Designing a minibinder against a bacterial ADP-ribose-binding protein

A loop glutamate is the most distinctive residue at this site on the target, a bacterial ADP-ribose-binding protein. Beside it, helices present hydrophobic side chains and several charged ones. The binder has 69 residues and three helices. All structures and outcomes here come from computation, not from measurement.

Target sequence: MRMVSGNLWDYLEQCPVVITTGGQLNRRGHCSMPRGCAAQARQRFPHLPAQLGALIRQHGNHVFVLDHQIIAFPIENGPMEPPDLGILKRSTRELVELTDQHQWPQVVLPRPGCGSGGLEWPVVRSILERSLDSRFLIVDSQNPADTGETP

Starting binder: NIFQDPRFLARARRYLSPEDFREFMAKANKYAGKAAEIRAAGGEPTPEQRAALRRYENLKKQYEFINSQ

Structure prediction before any mutation:
């Protein structure tokens, strides 16, 4: 995997863009997308919570392709739960499988779980590096509000 | 301090690159120290102290993850 500075959303419509997500649905069946890059995706595309919610309801809390080539990447199961490294490891494997299936030459992602989620990058990096190859670009934001990553 | 256990250190050195090991251990030791200071001080933790304790709890989960590898 490769590292760059920048804004995750500058890659929109150029290649798939990963957002970190949880598995909680509200009473209307919409996925909670309350903070970080998930909230930014919701603000840009208000239909995404319903789209993701339907996929989670039908298939469980997994990696999915959404509209605009946005990729949901689970890091937690429910509300009030911290990010789970086991879920992150599973989502990393599923992301690679999806990338192979679609033959994407590049996929961009944030540092998963390292913003408001409180995971330390060294451990997250070790999980990602074991699975992600040169197709995967980690975008390190200068503005934590844009990606949900801390400075 | 659980992060100074020799068995954990051996696993962490094997699992993490040298740079990642140094970075993780710096954070782990910092927040282990903060958690100990907060416990020793007693009383109701401030919002800043609660954030530090939460960071420490997340580091403990990562310790458990590394030990399971």
């Amino acid at each position: 995997m490769r590292m760059v500075s920048g804004n995750l959303w500058d890659y929109l419509e150029q290649c798939p863009v990963v957002i970190t997500t949880g598995g909680q649905l509200n009473r209307r069946g919409h996925c909670s997308m309350p903070r970080g890059c998930a909230a930014q995706a919701r603000q840009r595309f208000p239909h995404l919570p319903a789209q993701l919610g339907a996929l989670i309801r039908q298939h469980g809390n997994h990696v999915f392709v959404l509209d605009h080539q946005i990729i949901a990447f689970p890091i937690e199961n429910g509300p009030m739960e911290p990010p789970d490294l086991g879920i992150l490891k599973r989502s990393t494997r599923e992301l690679v499988e999806l990338t192979d299936q679609h033959q994407w030459p590049q996929v961009v992602l944030p540092r998963p779980g390292c913003g408001s989620g409180g995971l330390e990058w060294p451990v997250v990096r070790s999980i990602l590096e074991r699975s992600l190859d040169s197709r995967f670009l980690i975008v390190d934001s200068q503005n934590p509000a844009d990606t949900g990553e801390t400075p | 301090n659980i992060f100074q256990d020799p068995r954990f250190l051996a696993r962490a050195r094997r699992y993490l690159s040298p740079e990642d090991f140094r970075e993780f251990m710096a954070k782990a030791n910092k927040y282990a120290g903060k958690a100990a200071e907060i416990r020793a001080a007693g009383g109701e933790p401030t919002p800043e102290q609660r954030a530090a304790l939460r960071r420490y709890e997340n580091l403990k989960k990562q310790y458990e993850f590394i030990n399971s590898q």

That glutamate is the target's Glu120. Mutations always refer to the binder, and each trial is compared with the parent sequence, meaning the best design so far.

Trial 1. Can the Q62N variant out-bind the parent sequence?

Result: No, it is predicted to fall short. Gln62, in binder helix 3, lies against the target's Leu85, Leu119, Glu120 and Val123 and hydrogen-bonds to the Glu120 backbone. Asparagine loses that bond and the Leu119 contact, probably because it is one carbon shorter. Binder Lys61 also leaves the target's Pro82.

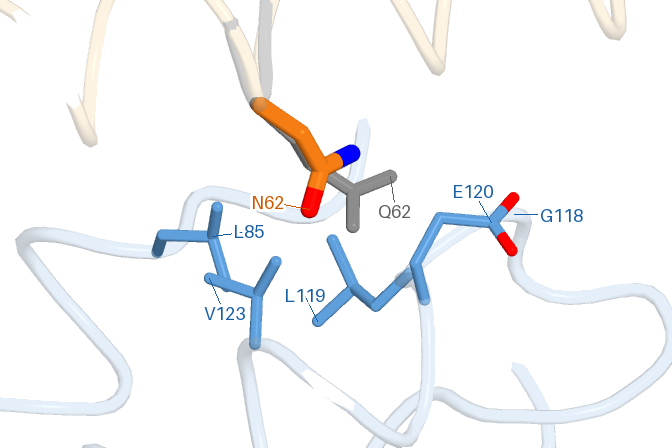
Q62N near target Leu85, Leu119, Glu120 and Val123, with the old side chain gray, the new one orange and target residues blue. Here and below, any dashes link polar atoms that lie close in one sampled model; a bond that most other predictions lack is treated as absent in the text.

Trial 2. Should we worry that N1S might wreck binding?

Result: No, it seems to leave predicted binding alone. Neither asparagine nor serine at the binder's N-terminus keeps in contact with the target. A tie does not replace the parent sequence.

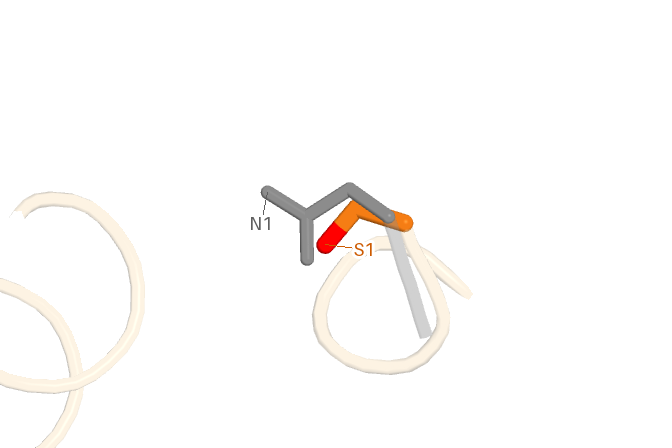
N1S, with no target residue close enough to draw.

Trial 3. What does R55Y do to affinity for the target?

Result: It reduces predicted affinity. Arg55, in binder helix 3, forms a salt bridge with the target's Glu120. Tyrosine touches and hydrogen-bonds to that glutamate, but a neutral group apparently cannot substitute for the positive charge. Binder Gln62 also loses touch with the target's Val123.

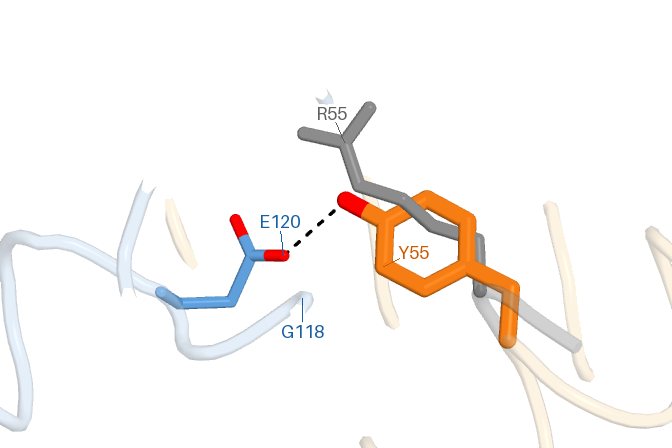
R55Y beside target Gly118 and Glu120.

Trial 4. Can K27A improve on the parent sequence?

Result: No, the prediction is a tie. Lys27, in binder helix 2, rests against the target's Glu120 and forms a salt bridge with it, while alanine hardly reaches it. This bridge seems dispensable, perhaps because binder Arg55 already pairs with the same charge.

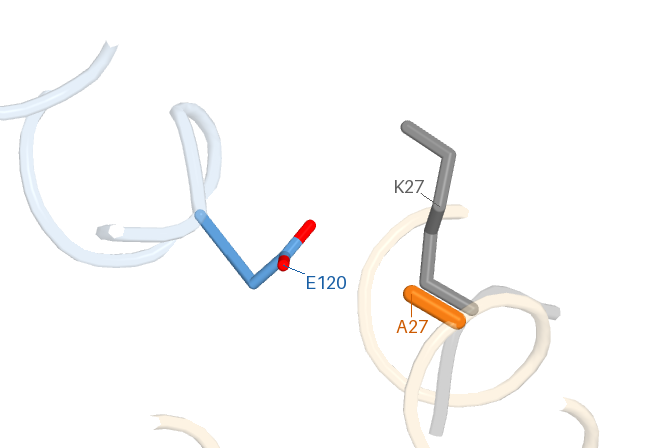
K27A beside target Glu120.

Trial 5. Is there reason to fear that D20R harms binding?

Result: Yes, binding is predicted to worsen greatly. Asp20, in binder helix 2, sits against the target's Pro122 and forms a salt bridge with Arg125, although Glu129 is also near. The variant cannot be placed reliably on the target. A likely cause is that reversing the charge turns attraction to Arg125 into repulsion.

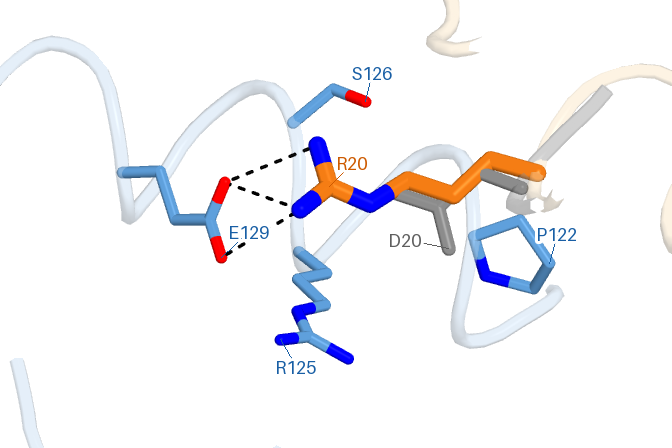
D20R near target Pro122, Arg125, Ser126 and Glu129.

Trial 6. What do L59S and F65L together do to affinity?

Result: They reduce predicted affinity sharply. In binder helix 3, Leu59 leans on the target's Glu120, and Phe65 covers its Leu85, Val123 and Ile127. No dependable binding arrangement emerges for the variant. Both mutations remove nonpolar surface, which may explain the loss, but their effects cannot be separated.

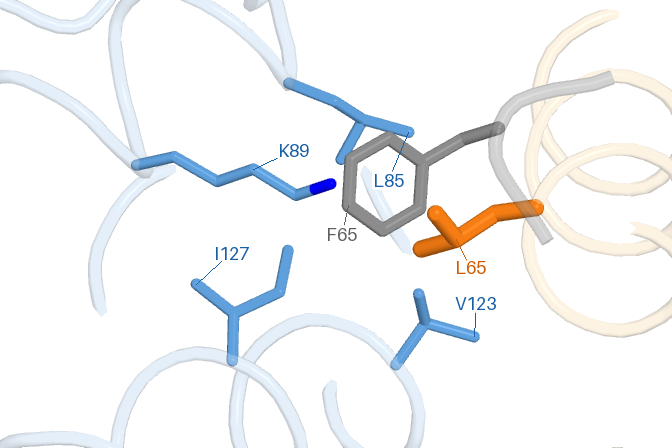
F65L near target Leu85, Lys89, Val123 and Ile127.

Trial 7. Can the R55A variant bind more tightly than the parent sequence?

Result: No, it falls short in the prediction. Alanine gives up the salt bridge and has no lasting target contact, and binder Gln62 again leaves the target's Val123. Since tyrosine also does worse, the charge pairing with Glu120 is probably what matters at position 55.

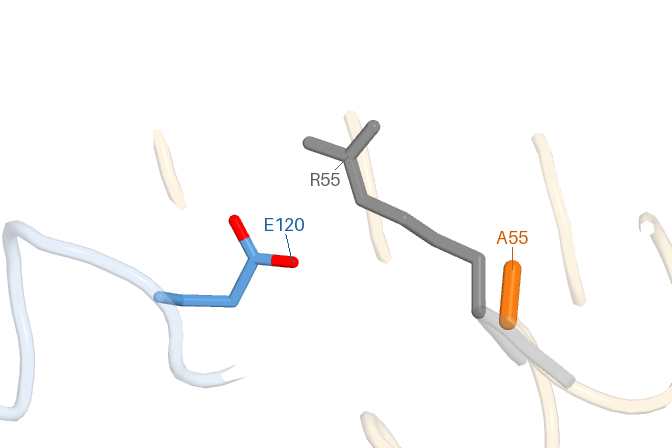
R55A beside target Glu120.

Trial 8. Should we worry that F65W might spoil binding?

Result: No, it is expected to enhance it. Tryptophan keeps phenylalanine's contacts with the target's Leu85 and Ile127, gives up Val123, and reaches Gly86 and Lys89. Its larger ring plausibly covers more of this helical surface. Elsewhere, binder Glu23 gains a salt bridge with the target's Arg125, while binder Lys61 leaves Pro82. F65W joins the parent sequence.

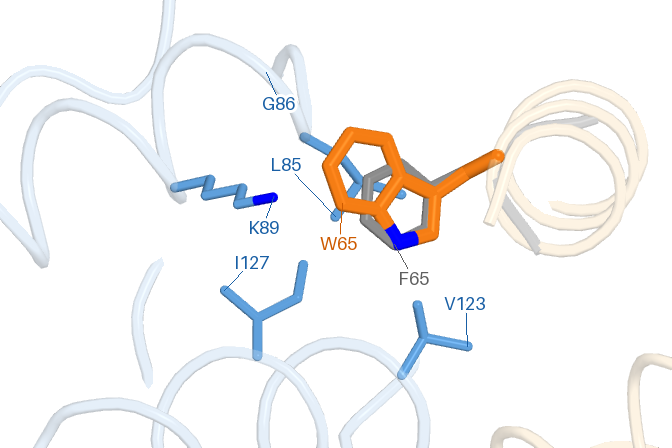
F65W near target Leu85, Gly86, Lys89, Val123 and Ile127.

Trial 9. How does Q62W affect affinity?

Result: It lowers computed affinity. The binder adopts a different pose, with Trp62 against the target's Gln24, Ser32 and Met80. Glutamine's packing and its hydrogen bond to the Glu120 backbone are gone. Taken with Q62N, this suggests that the original spot needs an amide of the right length and has little room for bulk.

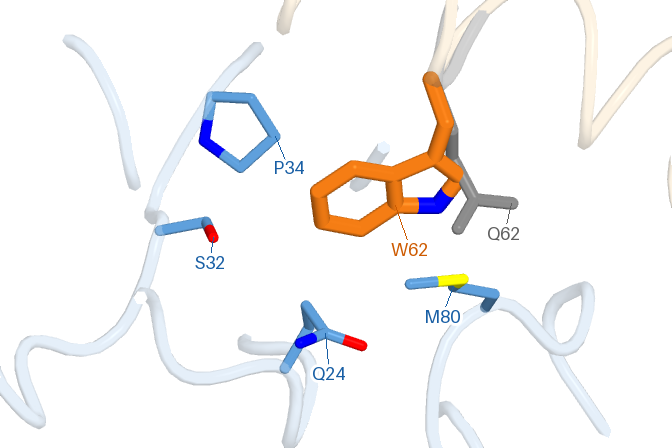
Q62W near target Gln24, Ser32, Pro34 and Met80, with the old binder laid onto the new pose.

Trial 10. Can the Y63F variant out-bind the parent sequence?

Result: Yes, and by a large predicted margin. Neither ring at this helix 3 position makes steady contact with the target, so direct contacts do not explain the gain. Removing the hydroxyl may let the binder settle differently. Its Asp20 now hydrogen-bonds to the target's Ser126, its Gln62 to the Gly118 backbone, and its Ile66 takes over from Gln62 against Val123. Y63F is carried forward.

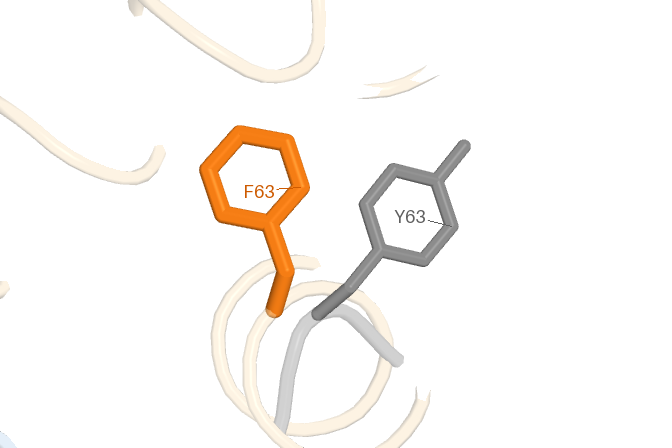
Y63F, with no target residue near enough to show.

Trial 11. Is W65M a cause for concern?

Result: Yes, modelled binding becomes far worse. Tryptophan spans the target's Leu85, Lys89 and Ile127, whereas methionine keeps only Leu85, which binder Gln62 no longer touches. A slim, flexible chain is hydrophobic but seems a poor replacement for a broad ring.

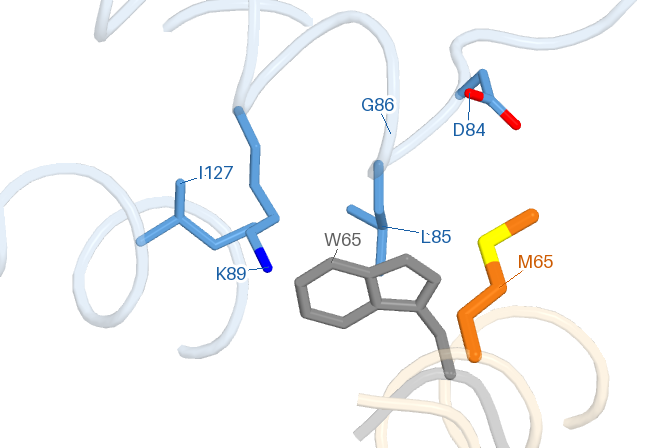
W65M near target Leu85, Gly86, Lys89 and Ile127.

Trial 12. What do R14M and W65R do to affinity?

Result: They cut predicted affinity severely. Arg14, in binder helix 1, only grazes the target's Arg130, while Trp65 covers Leu85, Lys89 and Ile127. The variant's position on the target is uncertain. Placing a positive charge beside Lys89 and a hydrophobic patch is the likelier culprit, though R14M may contribute.

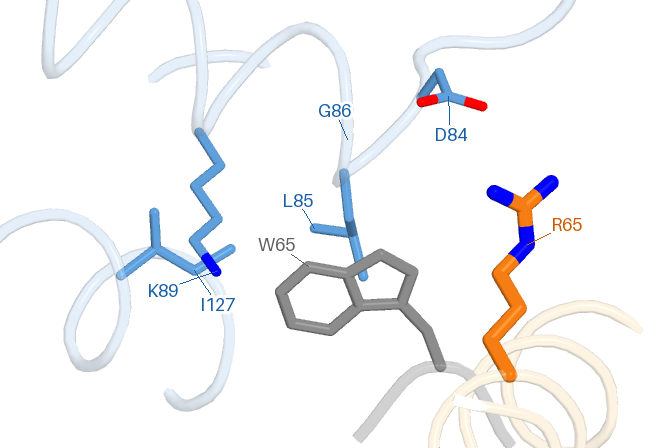
W65R near target Leu85, Lys89 and Ile127, with the variant laid onto the earlier design's pose.

Trial 13. Can Y15Q with D20E beat the parent sequence?

Result: No, the pair is predicted to fall far short. Tyr15, in binder helix 1, lies against the target's Ser126 and Arg130, with a backbone hydrogen bond to the latter. Glutamine holds none of this. Binder Glu20 retains Pro122 and the Arg125 salt bridge but loses the Ser126 hydrogen bond.

The pose also shifts. Binder Glu23 leaves the target's Pro122 and Arg125, and Gln62 leaves Leu85. New contacts from binder Leu16, Lys27 and Gln69 apparently do not compensate. Neither mutation can be blamed alone.

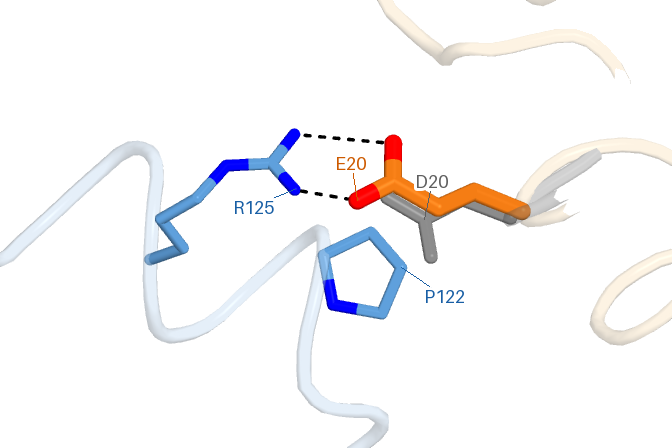
D20E near target Pro122 and Arg125, with the old binder laid onto the new pose.

Trial 14. Should we fear that Y15H with E23S might damage binding?

Result: Yes, binding is predicted to weaken. Histidine keeps the backbone hydrogen bond to the target's Arg130 but lacks tyrosine's packing. In binder helix 2, Ser23 only brushes the target's Pro122 and loses glutamate's salt bridge to Arg125. Binder Asp20 also loses its bond to Ser126. Either the smaller ring or the missing charge could be responsible.

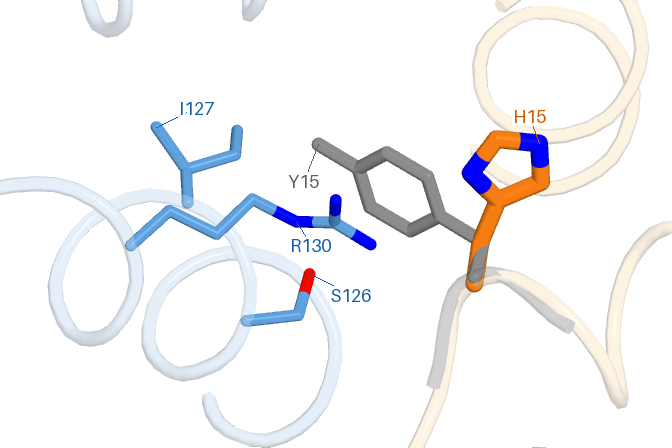
Y15H near target Ser126, Ile127 and Arg130.

Trial 15. What do Y15F and E19V do to affinity?

Result: They leave predicted affinity about the same. Phenylalanine preserves tyrosine's contacts and adds the target's Ile127, suggesting that the ring matters more than the hydroxyl. At position 19 in binder helix 2, glutamate and valine both merely skim the target's Arg125. The parent sequence stays.

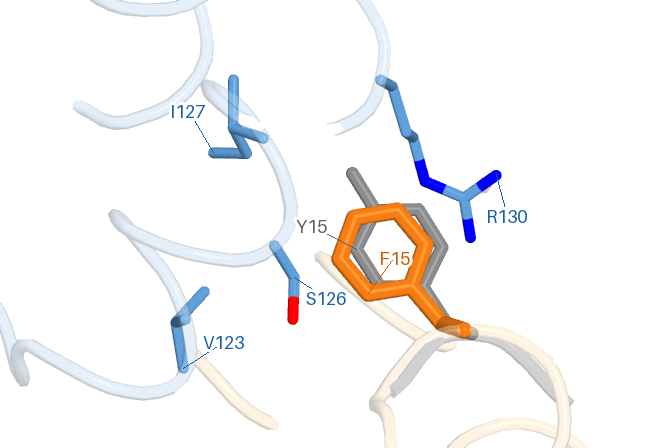
Y15F near target Val123, Ser126, Ile127 and Arg130.

Trial 16. Can the variant with E19R and K27T out-bind the parent sequence?

Result: Yes, it is predicted to do so. Binder Arg19 forms a salt bridge with the target's Glu129 and lies along Arg125 despite their like charges. Position 27 scarcely touches the target's Glu120 by this stage, with either lysine or threonine. Binder Tyr15 and Asp20 both lose contact with Ser126. The new bridge is a plausible source of the gain, but neither mutation is tested alone. Both are kept.

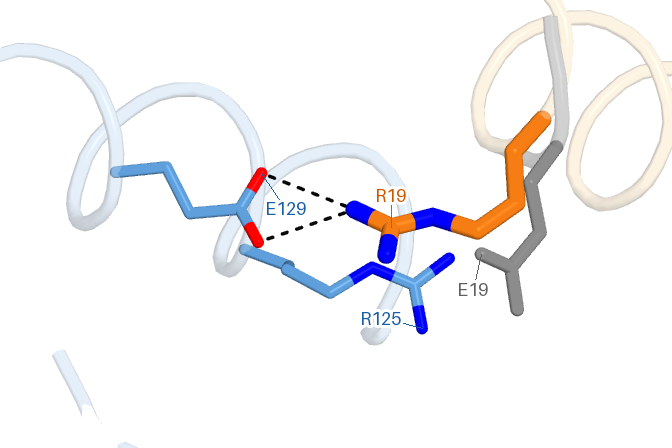
E19R near target Arg125 and Glu129.

The best design overall carries E19R, K27T, Y63F and F65W. It is predicted to bind far better than the starting binder, and its modelled interface is a confident one.

Final binder: NIFQDPRFLARARRYLSPRDFREFMATANKYAGKAAEIRAAGGEPTPEQRAALRRYENLKKQFEWINSQ

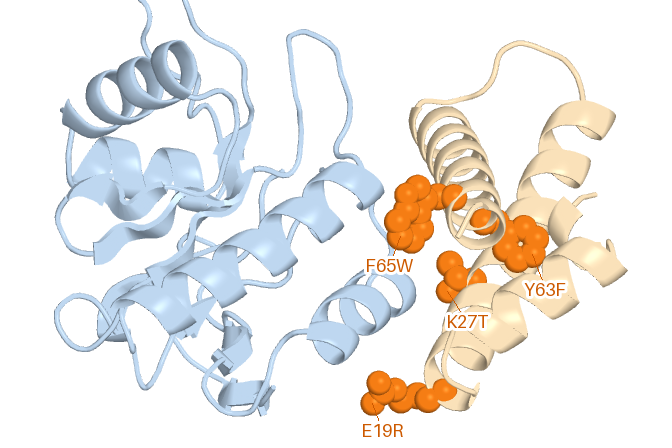
The whole final complex, with the target pale blue, the binder pale orange and side chains that differ from the start as orange spheres.

What does this target want from a binder? Around its Glu120 loop, the predictions favor a positive charge at binder position 55 and a glutamine at 62 that reaches the backbone, with Phe24 and Leu59 packed alongside. They favor a broad aromatic at 65, tryptophan above the others tried, over the target's Leu85, Lys89 and Ile127. Phenylalanine is preferred to tyrosine at 63, although it makes no steady target contact.

Along the target helix running from Pro122 to Arg130, the predictions favor aspartate at binder position 20 facing Arg125. With less certainty, they also favor glutamate at 23, tyrosine or phenylalanine at 15, and arginine at 19 reaching Glu129. Positions 1 and 27 appear tolerant. The changes to avoid are a positive charge at 20, loss of the charge at 55, a shorter or much bulkier side chain at 62, and loss of the aromatic ring at 65.